# Mutating a nanobody against a DUF1488 family protein

The target is a DUF1488 family protein from Pigmentiphaga litoralis.

Target sequence: MTFDVTARPDAEGVSFRMHFPDGPGDARVTALVLKEYFGASGSPDTLLEAYRANFRAIHAVAQQKALRGGQAGVTVETGDLKEWEIKGAAGVD

Starting nanobody, numbered sequentially rather than by an antibody scheme: QVQLQESGGGLVQPGGSLRLSCAASGTTDLSRFLGWYRQAPGKERELVASIRFNDNTDYAESVEGRFTISRDNVKNTLYLQMNSLKPEDTAMYYCRDLSSDSWGQGTQVTVSS

Predicted complex (target, then binder):
Amino acid sequence: MTFDVTARPDAEGVSFRMHFPDGPGDARVTALVLKEYFGASGSPDTLLEAYRANFRAIHAVAQQKALRGGQAGVTVETGDLKEWEIKGAAGVD
Amino acid sequence: QVQLQESGGGLVQPGGSLRLSCAASGTTDLSRFLGWYRQAPGKERELVASIRFNDNTDYAESVEGRFTISRDNVKNTLYLQMNSLKPEDTAMYYCRDLSSDSWGQGTQVTVSS
Repeated sequence: MTFDVTARPDAEGVSFRMHFPDGPGDARVTALVLKEYFGASGSPDTLLEAYRANFRAIHAVAQQKALRGGQAGVTVETGDLKEWEIKGAAGVD
Repeated sequence: QVQLQESGGGLVQPGGSLRLSCAASGTTDLSRFLGWYRQAPGKERELVASIRFNDNTDYAESVEGRFTISRDNVKNTLYLQMNSLKPEDTAMYYCRDLSSDSWGQGTQVTVSS
């Protein structure tokens, strides 16, 4: 399965599909996350490159957020990355 | 997958200094999202310091001004310089690559008079 084929960049971030506990679903990561945490320079191509290089972390954060909120269709924002750092990724499952 | 191994821990007196190292292998490029954590006996693991792609850093309040996170991309190594050590800094210290969610095995730091 090739997760990268679903990813689509725009000026505001990258939209993608991933696996959630309830099955496949939509997710998004903001441009600010990609720039601040993953080194994107801001154009859609660099946002997509940063997503592709870091998708495992982004998916893990999205899954943590979805579990906390009980929903799929999440947007990964800088606050979610801060929580990911602080909690030490105790979500080991 | 990134494999991580910490070193540099030990016993030191209050006010002393230690430099922790975390060696990464597997690929030639470290993730740009790295951190040091610590866990004292009976406590939860806590973030000590993190470093991001553009070398922006963040620190726990309890260590700010005393600890410095840095990395050497040529040596593929993450560092934590720990100055003005206090007994409450006693803990097992772990490095983490936050992009892969990979952890090292830890190195013990003990600050005791």

None of these binders has been made or tested, so every structure and outcome here is a prediction.

## 1. Phenylalanine 33 to tryptophan and leucine 98 to tyrosine

The first variant changes phenylalanine 33 to tryptophan in CDR1 and leucine 98 to tyrosine in CDR3. It ranks higher than the starting design.

Phe33 lies against the target's Tyr37, Phe38, Leu81 and Glu85. The larger Trp33 keeps those neighbours, reaches target Trp84 and hydrogen-bonds to Glu85, which a phenylalanine side chain cannot do. Tyr98 still touches Glu85 but gives up the packing and backbone hydrogen bond that Leu98 makes with Trp84. The binder's Arg52 also gains a salt bridge to target Glu36 and a hydrogen bond to target Tyr37.

Since the mutations arrive together, neither can take the credit alone. Both go into the working design.

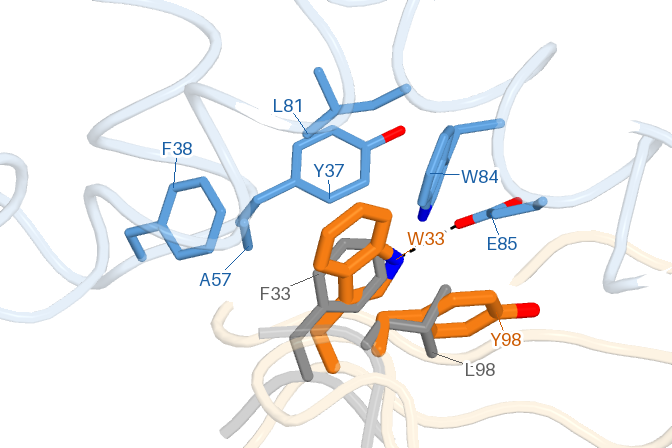
Phenylalanine 33 to tryptophan and leucine 98 to tyrosine, with old side chains in gray, new ones in orange, and target residues including Tyr37, Phe38, Trp84 and Glu85 in blue. Throughout, dashed lines are the polar contacts of just the one model drawn; the text counts only contacts that most of the models share.

## 2. Aspartate 58 to tryptophan

Mutating aspartate 58 to tryptophan in CDR2 is predicted to be harmful. Asp58 sits near the target's Glu85, another negative charge, while Trp58 removes that pairing and rests against target Lys82. That sounds favorable, so the contacts do not explain the drop. A bulky ring may simply suit this charged patch poorly. Asp58 stays.

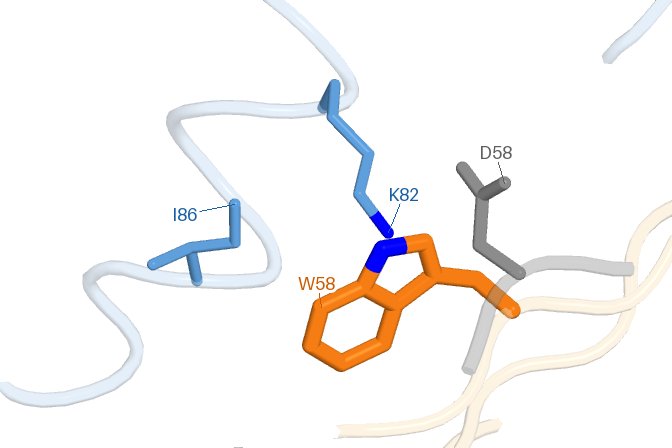
Aspartate 58 to tryptophan, shown with target Lys82 and Ile86.

## 3. Aspartate 101 to glycine

With aspartate 101 to glycine in CDR3, the variant scores above the working design. Asp101 only grazes target Trp84, and Gly101 has no lasting contact with the target. Elsewhere, the binder's Arg96 gains a hydrogen bond to the backbone of target Gly88, while its Arg52 loses the salt bridge to Glu36.

The benefit is probably indirect. Glycine allows backbone angles that other residues resist, which may let CDR3 settle more comfortably. Gly101 is carried forward.

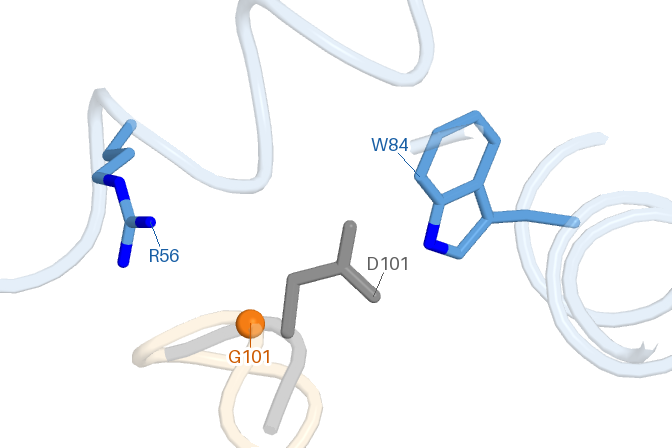
Aspartate 101 to glycine, shown with target Arg56 and Trp84.

## 4. Phenylalanine 53 to tyrosine

Changing phenylalanine 53 to tyrosine in CDR2 leaves the ranking about where it is. Either ring lies against the target's Tyr37, Phe38 and Gly39, and the backbone-to-backbone hydrogen bond with target Glu36 persists. The added hydroxyl finds no new partner, so it apparently has little to offer. The working design keeps Phe53.

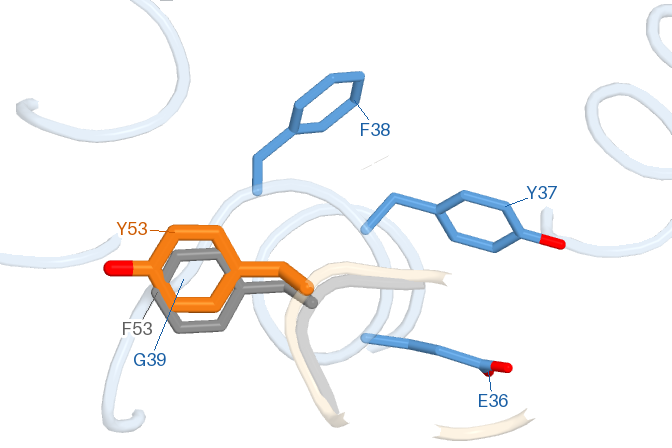
Phenylalanine 53 to tyrosine, with target Glu36, Tyr37, Phe38 and Gly39.

## 5. Serine 100 to threonine

Serine 100 to threonine, in CDR3, is predicted to be harmless but no help. Ser100 just brushes target Arg56, and Thr100 makes no consistent contact, which suggests a position at the margin of the interface. The hydrogen bond from binder Arg52 to target Tyr37 disappears at no evident cost. The mutation is not kept.

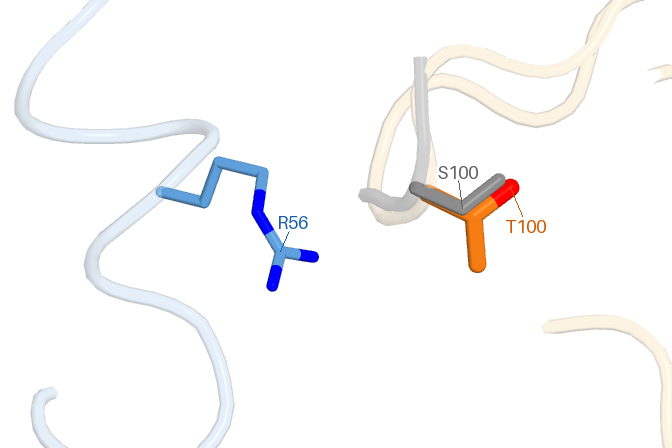
Serine 100 to threonine, shown with target Arg56.

## 6. Asparagine 56 to phenylalanine

This variant takes asparagine 56 to phenylalanine in CDR2 and ranks about level with the working design. Asn56 hydrogen-bonds to target Glu36, whereas the phenyl ring finds nothing to hold on to. Meanwhile the binder's Arg52 trades its salt bridge with target Glu85 for one with Glu36 and comes near the positively charged target Lys82.

Either the lost hydrogen bond is worth little or the rearrangement makes up for it. Asn56 remains.

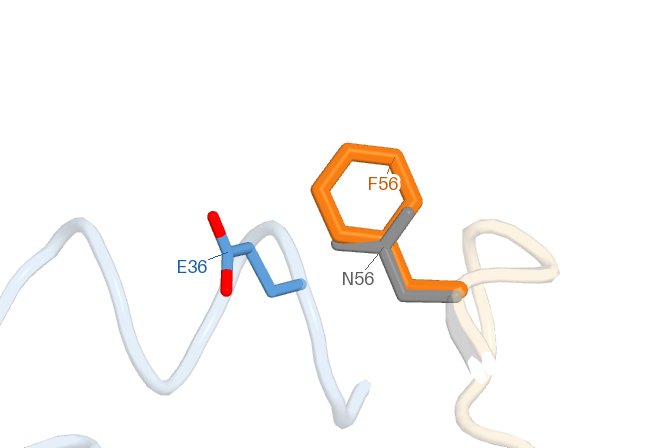
Asparagine 56 to phenylalanine, shown with target Glu36.

## 7. Asparagine 56 to leucine

At the same position, asparagine 56 to leucine scores neither clearly above nor below the working design. Leucine also drops the hydrogen bond to target Glu36 without a replacement contact. Binder Arg52 again switches from Glu85 to Glu36, this time losing its hydrogen bond to target Tyr37, and binder Phe53 comes away from target Phe38.

Neither hydrophobic residue engages the target, so there seems to be no pocket within reach of position 56. The working design is unchanged.

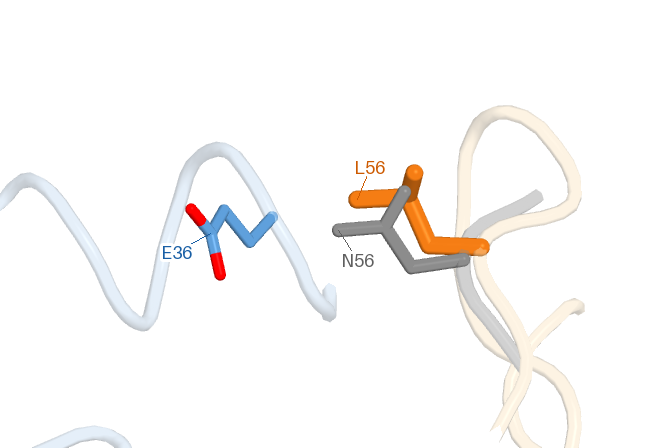
Asparagine 56 to leucine, shown with target Glu36.

## 8. Serine 50 to phenylalanine

Serine 50 to phenylalanine, in CDR2, ranks far lower than the working design. Ser50 hydrogen-bonds to target Glu85, which is also contacted by the binder's Trp33 and Arg52. With Phe50, the complex cannot be modelled reliably, so there are no new contacts to interpret.

A likely reading is that the ring removes a polar partner for the carboxylate and crowds the space it occupies. Ser50 is retained.

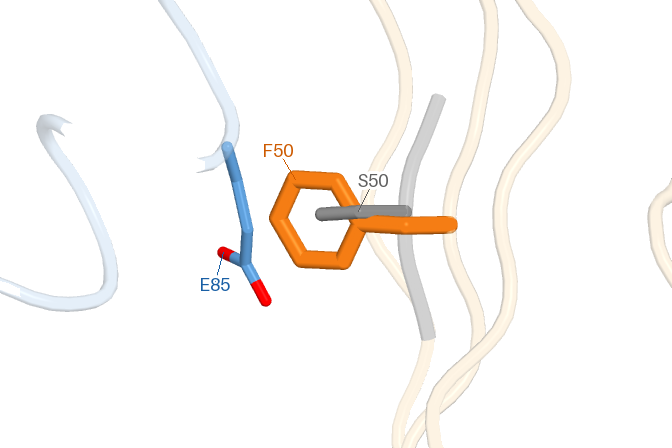
Serine 50 to phenylalanine, shown with target Glu85.

## 9. Arginine 96 to serine

In CDR3, arginine 96 to serine is predicted to be harmless, with no clear gain. Arg96 leans on target Gly88 and hydrogen-bonds to its backbone, while the much shorter serine makes no stable contact. Arginine's interactions therefore seem to bring little net benefit, perhaps because holding a long, charged side chain in place has its own cost. The mutation is not adopted.

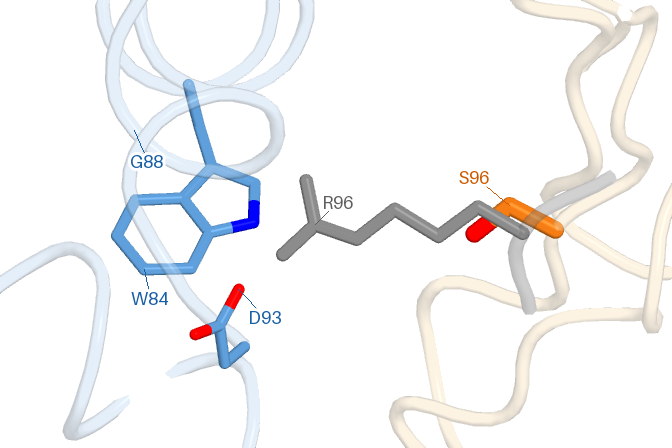
Arginine 96 to serine, with target Trp84, Gly88 and Asp93.

## 10. Arginine 96 to tyrosine

Mutating arginine 96 to tyrosine is predicted to be helpful. In place of arginine's contacts with target Gly88, the ring sits against target Ala89. The binder's Tyr98 now reaches Ala89 as well, and its framework Tyr37 meets target Ala90.

Helical alanines offer a small nonpolar surface that a flat ring can cover. Because serine shows that removing the arginine is not enough, the gain plausibly comes from this added packing. Tyr96 joins the working design.

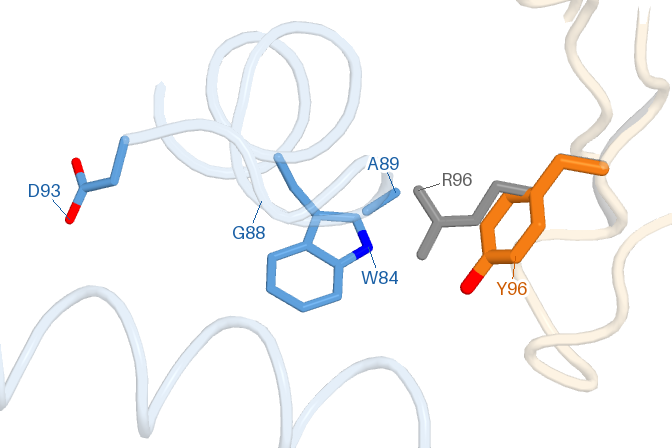
Arginine 96 to tyrosine, with target Trp84, Gly88, Ala89 and Asp93.

## 11. Tyrosine 98 to isoleucine

The variant carrying tyrosine 98 to isoleucine in CDR3 scores far below the working design. Tyr98 spans the target's Trp84, Glu85 and Ala89, but Ile98 only skims Trp84 and Glu85. The losses spread: binder Ser50 no longer packs against Glu85, binder Arg52 loses its salt bridge there, and binder Ser99 loses its hydrogen bond to target Asn54.

The shorter, branched side chain probably cannot cover the same surface or support the loop in the same way. Tyr98 stays.

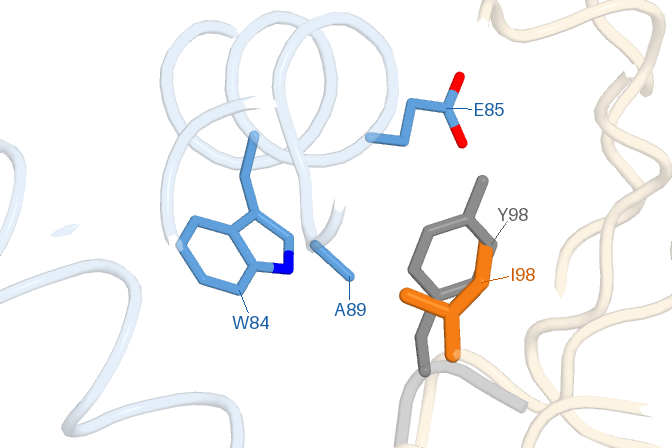
Tyrosine 98 to isoleucine, with target Trp84, Glu85 and Ala89.

## 12. Phenylalanine 53 to lysine

Phenylalanine 53 to lysine makes no real difference to the ranking. Lys53 still lies along target Phe38 and Gly39, but lacks the contact with target Tyr37 and the backbone hydrogen bond to Glu36. Target Glu85 also loses its packing with binder Ser50 and its salt bridge with binder Arg52.

Lysine's hydrocarbon stem may stand in for part of the ring. The same Glu85 losses occur in variant 11, so by themselves they are unlikely to explain that large drop. Phe53 is kept.

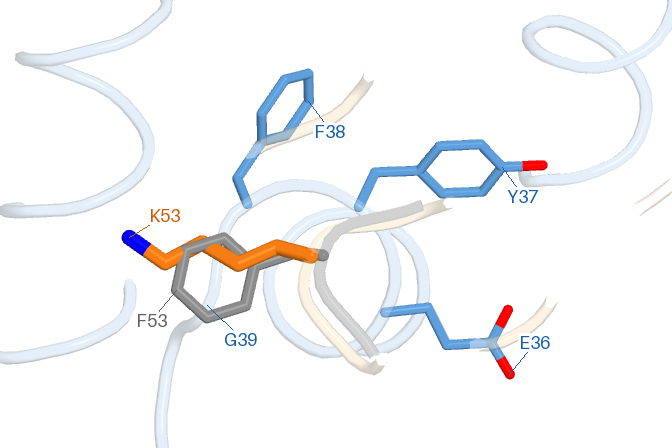
Phenylalanine 53 to lysine, with target Glu36, Tyr37, Phe38 and Gly39.

## 13. Tryptophan 33 to tyrosine and tyrosine 96 to tryptophan

Combining tryptophan 33 to tyrosine with tyrosine 96 to tryptophan gives a variant that roughly ties the working design. Tyr33 keeps the hydrogen bond to target Glu85 and the surrounding packing, except with Trp84. Trp96 rests on target Ala90 instead of Ala89, and binder Ser50 stops packing against Glu85.

Both positions may accept either polar aromatic residue, although a gain at one could hide a loss at the other. Neither mutation is carried forward.

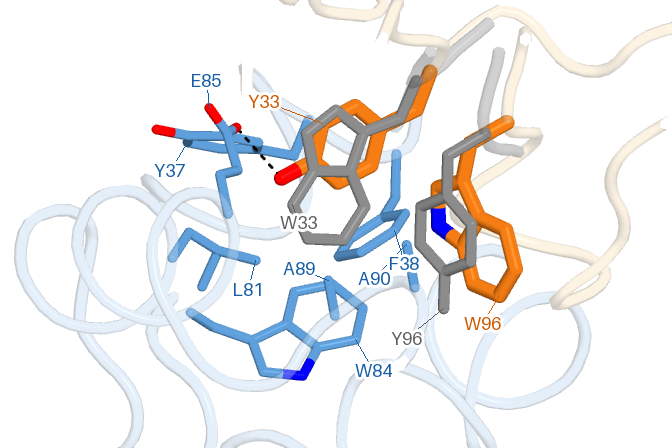
Tryptophan 33 to tyrosine and tyrosine 96 to tryptophan, with target residues including Trp84, Glu85, Ala89 and Ala90.

## 14. Tyrosine 98 to isoleucine and serine 99 to glycine

Together, tyrosine 98 to isoleucine and serine 99 to glycine are predicted to be very harmful. Ile98 contacts target Glu85 but misses Trp84 and Ala89. Gly99 lacks serine's hydrogen bond to target Asn54 and scarcely reaches target Ala57. Packing also disappears between binder Tyr37 and target Ala90, and between binder Ser50 and Glu85.

Isoleucine alone already causes a large drop, so it is the likely culprit, and a more flexible neighbour does not rescue it. The working design keeps Tyr98 and Ser99.

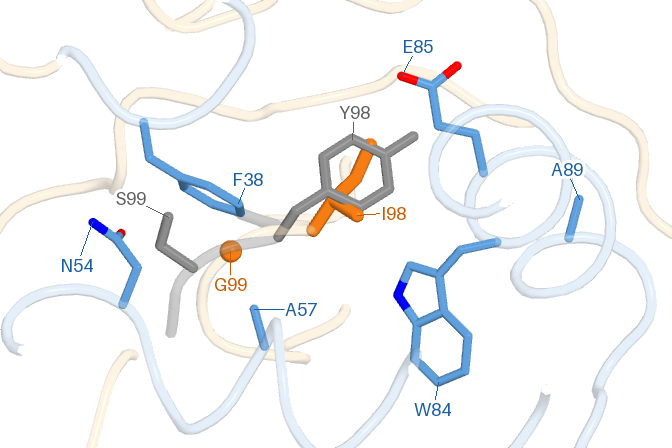
Tyrosine 98 to isoleucine and serine 99 to glycine, with target residues including Asn54, Ala57, Trp84, Glu85 and Ala89.

## 15. Asparagine 54 to glycine

Changing the binder's asparagine 54 to glycine in CDR2 is predicted to be roughly neutral. The asparagine touches target Glu36 and shares a backbone hydrogen bond with it, while glycine has no persistent contact. Binder Leu47 parts from target Ile86, and Glu85 again loses the Ser50 packing and Arg52 salt bridge.

The contacts do not explain why these losses cost so little, though the result fits the tolerance at binder positions 53 and 56. The asparagine stays.

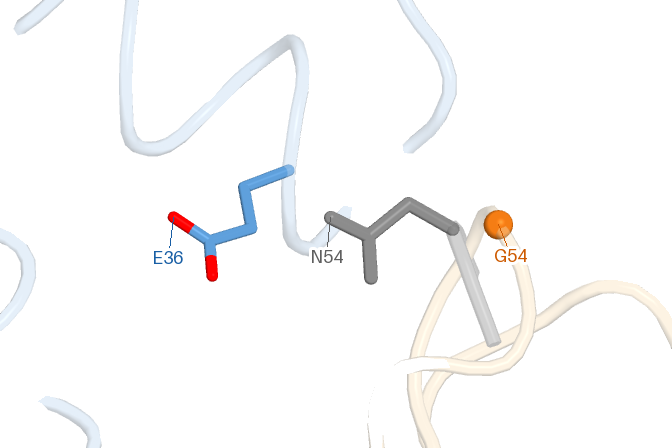
Binder asparagine 54 to glycine, shown with target Glu36.

## 16. Aspartate 58 to asparagine

Aspartate 58 to asparagine ranks about the same as the working design. The amide removes the negative charge near target Glu85 and makes only glancing contact with it, while the binder's framework Trp103 gains a hydrogen bond to the backbone of target Val92. Neither neutral replacement at position 58 helps, which suggests that the repulsion is minor. Asp58 is retained.

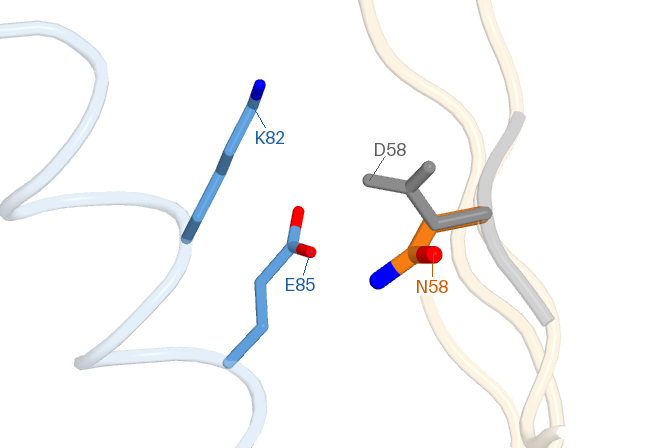
Aspartate 58 to asparagine, with target Lys82 and Glu85.

## The final design

The best design is variant 10, which carries phenylalanine 33 to tryptophan, arginine 96 to tyrosine, leucine 98 to tyrosine and aspartate 101 to glycine. It ranks far higher than the starting nanobody, and its interface is predicted with confidence.

Final sequence: QVQLQESGGGLVQPGGSLRLSCAASGTTDLSRWLGWYRQAPGKERELVASIRFNDNTDYAESVEGRFTISRDNVKNTLYLQMNSLKPEDTAMYYCYDYSSGSWGQGTQVTVSS

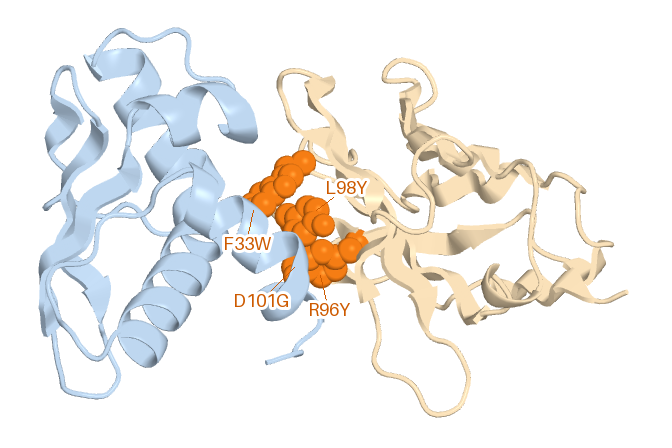
The whole final complex, with the target in pale blue, the binder in pale orange and the side chains that differ from the start as orange spheres.

## What this target wants from a binder

The predictions favor a binder that surrounds target Glu85 with hydrogen-bond donors and covers the nearby helical surface with aromatic rings. At binder position 33, that means a ring that can also donate a hydrogen bond, such as tryptophan or possibly tyrosine. Position 50 suits a small polar serine, and position 98 a tyrosine spanning target Trp84, Glu85 and Ala89. Tyrosine at 96 extends the packing over Ala89, and glycine is preferred to aspartate at 101.

The changes to avoid are a bulky ring at binder position 50, isoleucine in place of Tyr98 and, less severely, tryptophan at 58. Binder positions 53, 54, 56 and 100 tolerate the substitutions tried, but none of those improves predicted binding.